The target is a TonB family protein from Pseudomonadaceae.

Target sequence: MAPSGYADTVKNKVIAQIKRPEGAVYKPPPGYKGDPNDFKRQCYIPYEITVDAQGRMLSYEIDRCGDELLDAAAERAIRQAGPFPAPPAGGAAQYTIYGTAIFIK

Starting nanobody, numbered sequentially along its chain: QVQLVESGGGLVQAGDSLRLSCAASGLNSLRYEMGWFRQAPGREREFVASIFGDGLAVYGTDSVKGRFAISRDNAKNTMYLQMNSLKPEDTAVYYCAAKRVDSSGKIEIYWGQGTQVTVSS

Computed backbone of the complex, before any changes:
Amino acid sequence: MAPSGYADTVKNKVIAQIKRPEGAVYKPPPGYKGDPNDFKRQCYIPYEITVDAQGRMLSYEIDRCGDELLDAAAERAIRQAGPFPAPPAGGAAQYTIYGTAIFIK
Amino acid sequence: QVQLVESGGGLVQAGDSLRLSCAASGLNSLRYEMGWFRQAPGREREFVASIFGDGLAVYGTDSVKGRFAISRDNAKNTMYLQMNSLKPEDTAVYYCAAKRVDSSGKIEIYWGQGTQVTVSS
């Protein structure tokens, strides 16, 4: 995993490209019935980004919330988030950054 | 083969604390939303809390919020639920779950076997 400060930098650059929606993180409604699909409270899109020692994006992957427009917006934001600063010197040849894109519909 | 194994349940008194653990094997838990559900006798299973690979936590009802804290230890591939100020109403079987919806839209959901938590008054 990347150092936490560097990971925050990468995640903040992704956030800047999706123009964070105004409002709070969605909370699941009361009375939840235990359906596994009730993880779907708002559109949460987990992603990972792999960067090299110079901060260049080598690859990315997103999961989906199931809203085609929002899924595509998250992917576009990741693809447009570079360039990234170089990670701290003396570390690994590459790092993986895990983040979650959040959209309020 | 994916396995989720819960531990840490037991019998406690009202006001006590417990920490539940969910050890994952056969998956990279960083790619999954990991969560706790509970089922009391005669009731349907309900969402308690979940956590994403980046540490984002989501909580179910207001009665759980502020008393329970979800966390993860990435090095051990393990998720925790710290339960404080327990009430008899928290009595249930607690289940660990892992969910992912991949880039092709395929849904993966895995469940643990459950651990009993009993809170006596």

All structures and binding effects here are predictions from modelled interfaces, not measurements.

## Candidate 1

What happens when the nanobody's leucine 56 goes to tyrosine and aspartate 102 to tyrosine?

Result: Predicted affinity decreases, and the starting design remains the baseline. Leu56 in CDR2 rests against the target's Tyr44, Thr100 and Ile102, while Asp102 in CDR3 only grazes target Ile62, Asp63 and Arg64. The mutant cannot be placed reliably, and either bulky ring could be responsible.

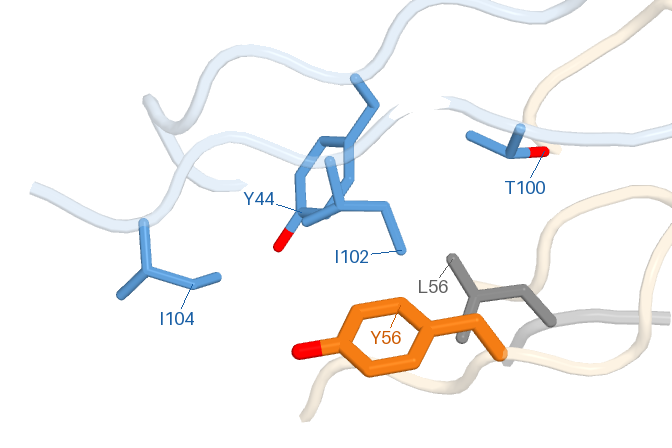
Leucine 56 to tyrosine near target Tyr44, Thr100 and Ile102, with the old side chain gray, the new one orange and target residues blue. The close-ups each come from a single predicted structure, whose polar contacts are dashed; a bond that most other predictions lack is treated as absent in the text.

## Candidate 2

How does aspartate 102 to glutamate fare alone?

Result: The candidate is predicted to bind worse. The charge is kept and the side chain grows by one carbon, yet no dependable pose emerges. Asp102's faint contacts do not explain this sensitivity.

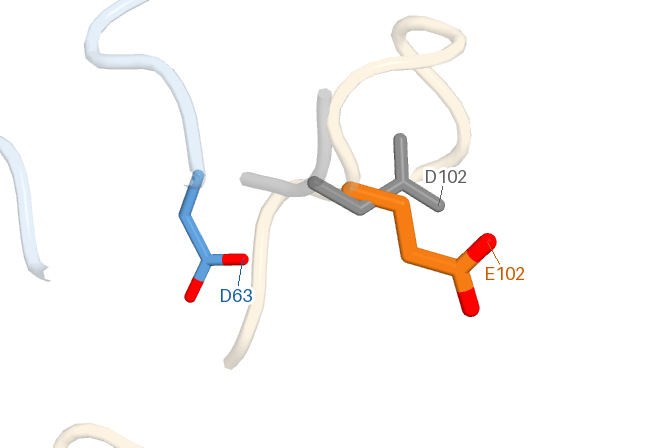
Aspartate 102 to glutamate beside target Asp63.

## Candidate 3

What follows from arginine 100 to asparagine with glycine 105 to lysine, both in CDR3?

Result: The modelled interaction gets much weaker. Arg100 forms salt bridges with the target's Glu61 and Asp63, which a short, neutral asparagine cannot replace. Lysine also adds positive charge where Gly105 brushes target Arg64. Either could matter, and the new pose is uncertain.

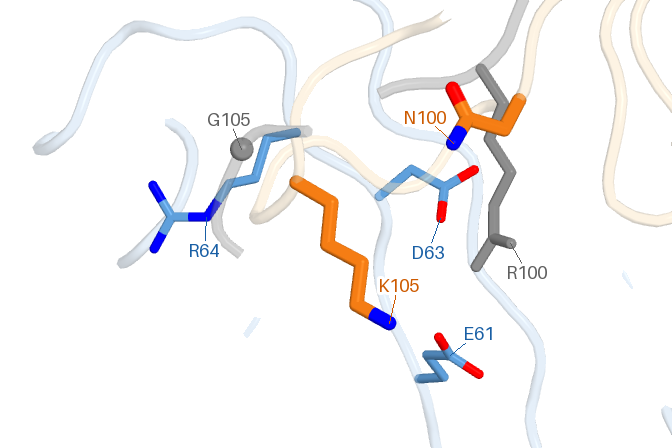
Arginine 100 to asparagine and glycine 105 to lysine, overlaid on the baseline pose near target Glu61, Asp63 and Arg64.

## Candidate 4

What is the effect of arginine 31 to phenylalanine plus valine 101 to phenylalanine?

Result: The pair is predicted to be highly damaging. Arg31 in CDR1 makes salt bridges to target Glu48, Glu61 and Asp63. Val101 in CDR3 lies against target Arg64, their backbones hydrogen-bonded. The rings may be too large, but with two mutations and no trustworthy pose, the cause stays open.

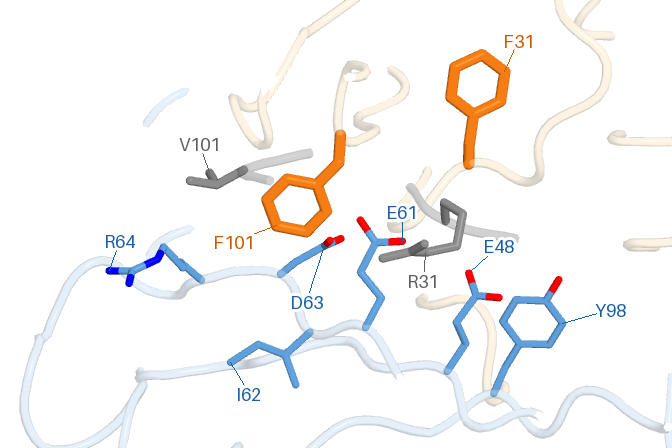
Arginine 31 and valine 101 to phenylalanine, overlaid on the baseline pose near target Glu48, Glu61, Asp63 and Arg64.

## Candidate 5

What if arginine 100 goes to serine and aspartate 102 to arginine?

Result: Predicted affinity decreases sharply, and the binding position becomes unclear. Serine cannot keep Arg100's salt bridges to target Glu61 and Asp63, and an arginine two places along evidently does not compensate. Position 102 is sensitive by itself, so it may share the blame.

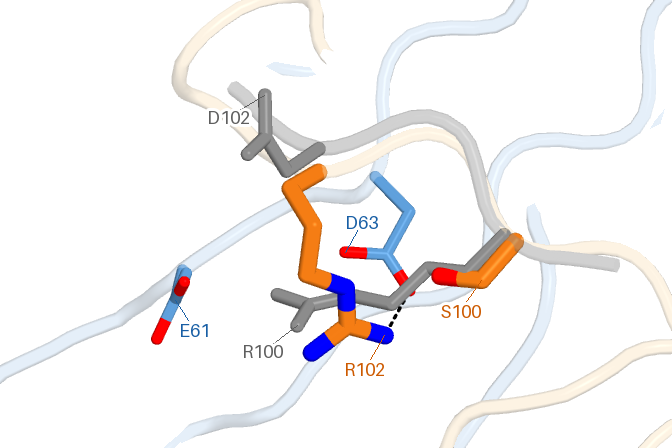
Arginine 100 to serine and aspartate 102 to arginine near target Glu61 and Asp63.

## Candidate 6

How does the complex respond to serine 103 to aspartate?

Result: The mutation is predicted to destabilize it. Ser103 in CDR3 makes only glancing contact with target Ile62 and Arg64. Aspartate could in principle pair with that arginine, but no reliable pose appears. Added bulk or charge may disturb the nanobody's loop.

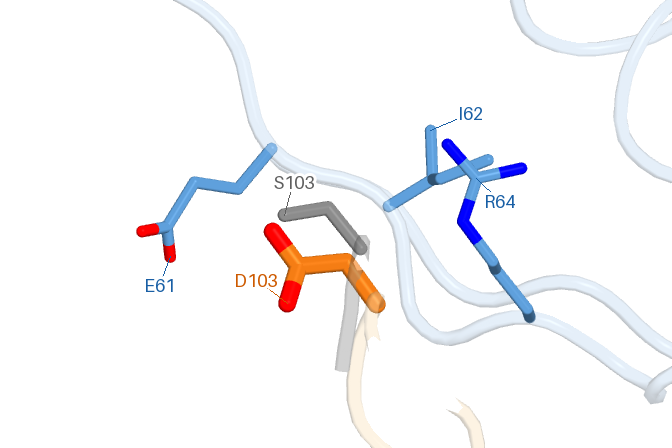
Serine 103 to aspartate near target Glu61, Ile62 and Arg64.

## Candidate 7

What comes of serine 104 to threonine with isoleucine 107 to methionine, both in CDR3?

Result: The mutations are predicted to be tolerated, with about the same affinity, and are not carried forward. Thr104 skims target Arg64 as serine does. Met107 reaches target Tyr32, whereas Ile107 has no consistent partner here, and the nanobody's framework Phe47 gains contact with target Asp38. These extra contacts bring no clear benefit.

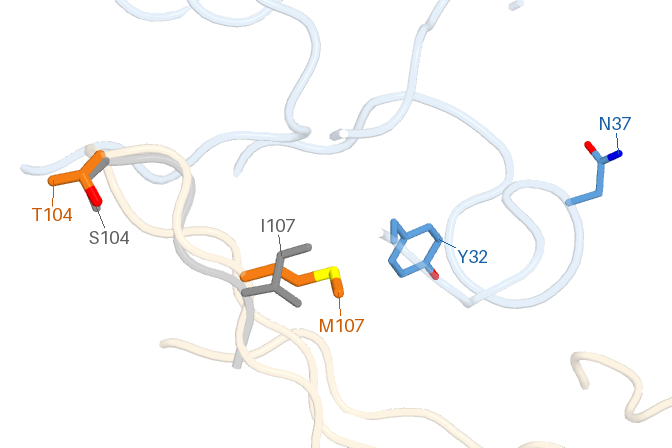
Serine 104 to threonine and isoleucine 107 to methionine, with target Tyr32 and Asn37.

## Candidate 8

What happens with arginine 31 to leucine and alanine 57 to isoleucine?

Result: Predicted affinity increases, and both mutations enter the baseline. Position 31 gives up its salt bridges, but leucine settles against target Pro46, Tyr47 and Tyr98 while still touching Glu61 and Asp63. A medium-sized nonpolar side chain plausibly suits these rings, and exposed salt bridges often earn little because water competes for the charges. Position 57 in CDR2 has no lasting target contact before or after, though its contribution cannot be excluded.

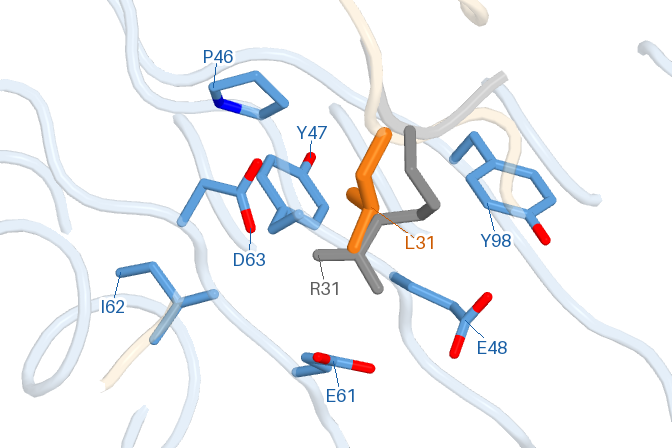
Arginine 31 to leucine among target Pro46, Tyr47, Glu61, Asp63 and Tyr98.

## Candidate 9

How do serine 50 to asparagine and aspartate 54 to glutamate fare in CDR2?

Result: This candidate is predicted to bind far worse and has no settled pose. Ser50 touches target Phe39. Asp54 lies against target Tyr98 and Gly99 and hydrogen-bonds to both the backbone and side chain of Thr100. Glutamate may overshoot those partners, although the asparagine could also contribute.

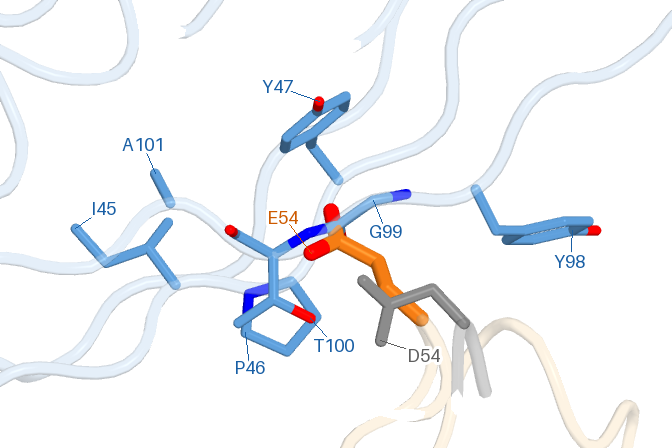
Aspartate 54 to glutamate, overlaid on the baseline pose near target Tyr98, Gly99 and Thr100.

## Candidate 10

What follows from glycine 35 to leucine together with serine 103 to glycine?

Result: The modelled interaction gets stronger, making this the new baseline. Where Ser103 only grazes the target, the backbone of Gly103 hydrogen-bonds to target Arg64. Glycine's flexibility may permit this, consistent with the larger aspartate faring worse. Position 35, at the end of CDR1, stays clear of the target, but leucine could act indirectly, so the credit cannot be divided. The gain comes although the nanobody's Glu33, Phe37 and Phe47 lose contact with target Phe39.

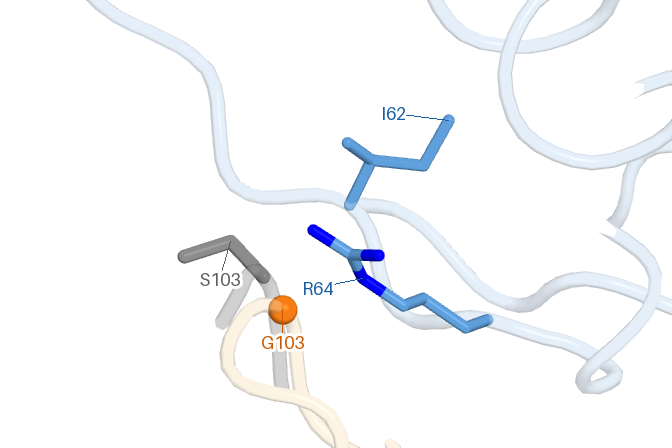
Serine 103 to glycine beside target Ile62 and Arg64.

## Candidate 11

What does lysine 99 to serine do?

Result: It is predicted to destabilize the complex severely. Lys99 in CDR3 lies against target Phe39, in a loop that also carries Asp38. No pose is dependable with serine, which probably lacks the reach, and perhaps the charge, to engage that loop.

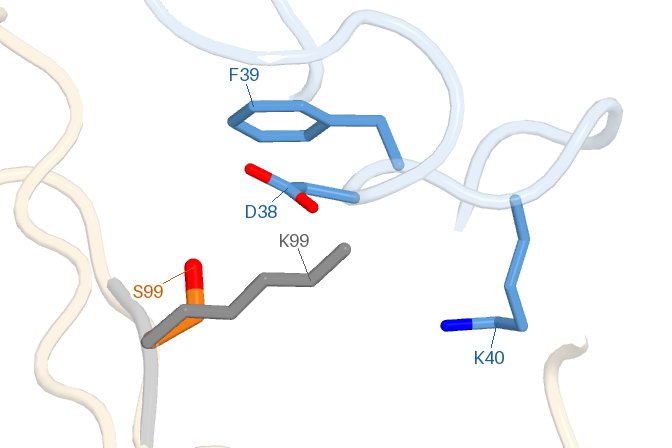
Lysine 99 to serine, overlaid on the baseline pose near target Asp38, Phe39 and Lys40.

## Candidate 12

What is the effect of leucine 30 to phenylalanine?

Result: Predicted affinity drops steeply. Leu30 in CDR1 leans on target Tyr98, and the mutant cannot be positioned with confidence. Both side chains are hydrophobic, so the larger, rigid ring is the likely problem.

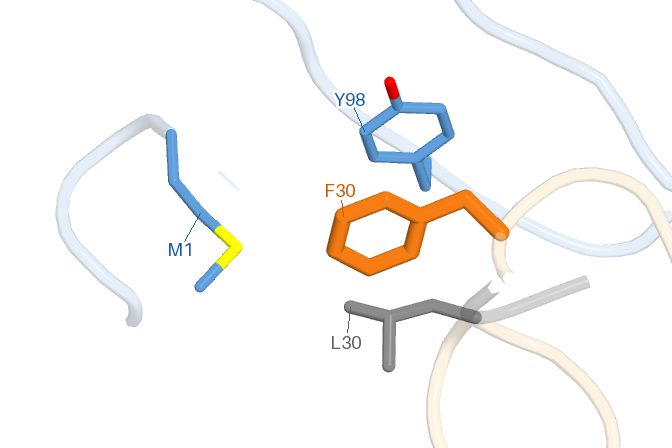
Leucine 30 to phenylalanine near target Met1 and Tyr98.

## Candidate 13

What if serine 50 goes to threonine and aspartate 54 to leucine?

Result: The combination is predicted to be very damaging and leaves the pose unresolved. Leucine is close to aspartate in size, but its side chain cannot hydrogen-bond to target Thr100. Ser50 has no regular target contact in this baseline, so suspicion falls mainly on position 54, without proof.

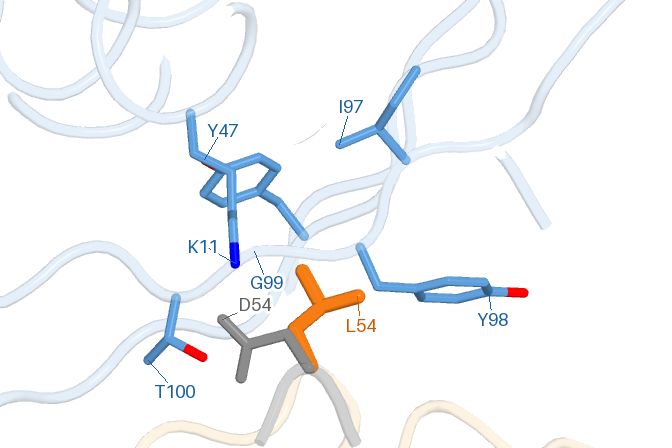
Aspartate 54 to leucine, overlaid on the baseline pose near target Tyr98, Gly99 and Thr100.

## Candidate 14

How does valine 101 to isoleucine fare?

Result: The mutation is predicted to be advantageous and joins the baseline. Isoleucine keeps the backbone hydrogen bond and side-chain contact with target Arg64, while both it and the nanobody's Ile107 lose touch with target Pro29. The contacts do not explain the gain. Possibly the extra carbon improves the fit, while the branching shared with valine preserves the backbone shape.

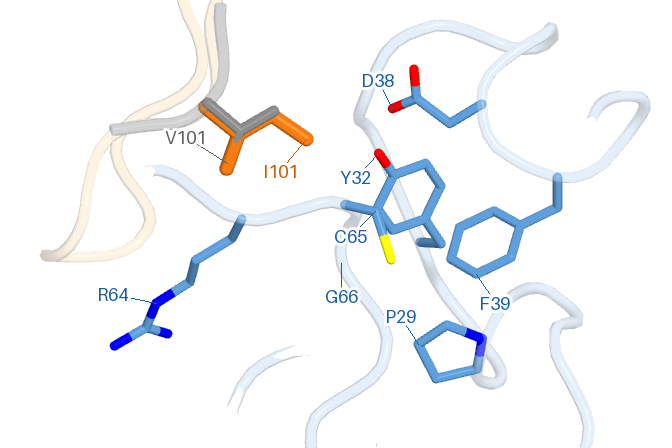
Valine 101 to isoleucine near target Pro29, Arg64 and Cys65.

## Candidate 15

What comes of aspartate 102 to valine with serine 104 to tryptophan?

Result: The modelled interaction becomes far weaker, with no convincing pose. Both original residues sit at the fringe of the interface, near target Arg64. Losing Asp102 again accompanies a decline, and tryptophan may also crowd a position where threonine is tolerated.

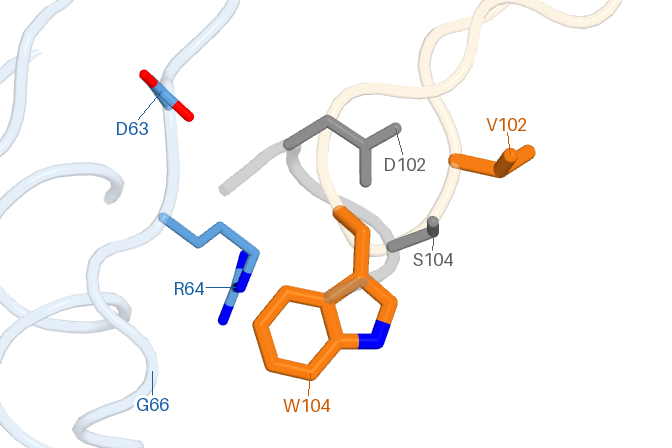
Aspartate 102 to valine and serine 104 to tryptophan near target Asp63, Arg64 and Gly66.

## Candidate 16

What happens when aspartate 54 to glutamate is paired with glycine 105 to proline?

Result: The candidate is predicted to bind much worse, and its placement is doubtful. Glutamate again may misalign the hydrogen bonds to target Thr100. Proline also restricts the CDR3 backbone where Gly105 passes target Arg64, so either mutation could be at fault.

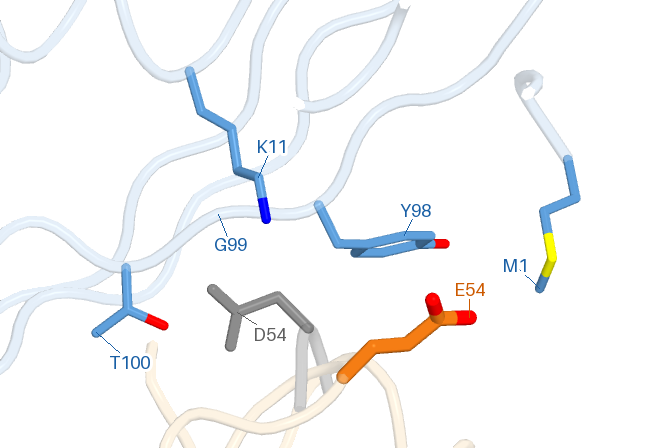
Aspartate 54 to glutamate, overlaid on the baseline pose near target Tyr98, Gly99 and Thr100.

## Candidate 17

What does serine 50 to asparagine do alone?

Result: Predicted affinity decreases. Ser50 now brushes target Arg41, whereas asparagine finds no lasting partner. The nanobody's Ile101 gains contact with target Cys65, and these small changes hardly account for the loss. It is milder than in candidate 9, suggesting that Glu54 adds harm there, although the baselines differ.

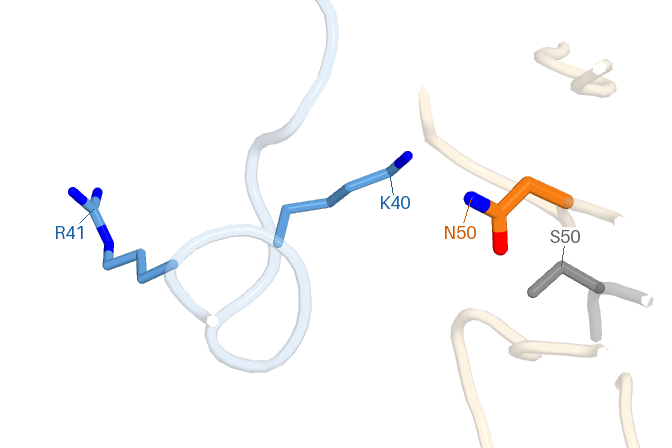
Serine 50 to asparagine near target Lys40 and Arg41.

## Candidate 18

How does the complex respond to isoleucine 101 to glutamine?

Result: The modelled interaction weakens greatly, and the nanobody shifts. Glutamine touches target Arg64 and Cys65 and hydrogen-bonds to the backbone of target Tyr44, but the backbone bond to Arg64 disappears. So do the salt bridges from nanobody Glu33 to target Arg41 and nanobody Lys99 to target Asp38. The new bond, even with relief of the like-charge encounter between Lys99 and Arg41, apparently cannot repay these losses.

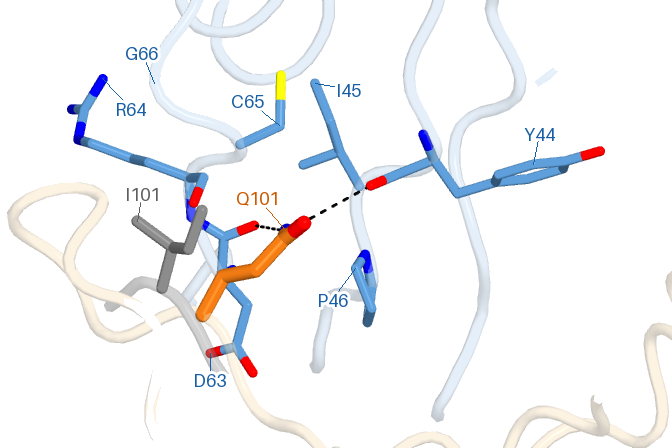
Isoleucine 101 to glutamine near target Tyr44, Arg64 and Cys65.

## What this target wants

The best design is candidate 14, predicted to bind far better than the start, with a confidently modelled interface. It carries arginine 31 to leucine, glycine 35 to leucine, alanine 57 to isoleucine, serine 103 to glycine and valine 101 to isoleucine.

Final sequence: QVQLVESGGGLVQAGDSLRLSCAASGLNSLLYEMLWFRQAPGREREFVASIFGDGLIVYGTDSVKGRFAISRDNAKNTMYLQMNSLKPEDTAVYYCAAKRIDGSGKIEIYWGQGTQVTVSS

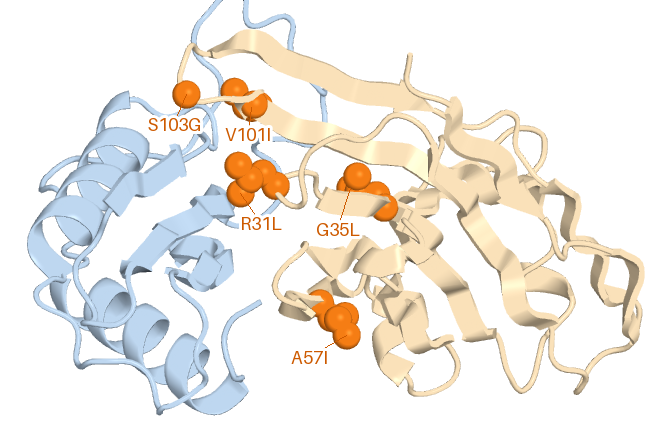
The final complex, with the target pale blue, the nanobody pale orange and its mutated side chains as orange spheres.

Along the target's strands, the predictions favor nonpolar side chains of moderate size in CDR1: Leu30 against target Tyr98, and Leu31 against target Pro46, Tyr47 and Tyr98. The nanobody's Phe52, Leu56 and Val58 cover target Tyr44 and its neighbors, though none is tested alone. Beside them, a short hydrogen-bonding Asp54 appears suited to target Thr100.

Toward the target's loops, the predictions favor keeping three charge pairings: nanobody Arg100 with target Glu61 and Asp63, Lys99 with target Asp38, and Glu33 with target Arg41. At target Arg64, they favor a branched, nonpolar Ile101 that preserves the backbone hydrogen bond, with a flexible Gly103 nearby.

The predictions argue against aromatic rings in place of the nanobody's aliphatic contact residues, short replacements at 99 or 100, and glutamine at 101. They also favor leaving Ser50, Asp54, Asp102 and Gly105 alone, although the evidence at 54 and 105 comes only from paired mutations.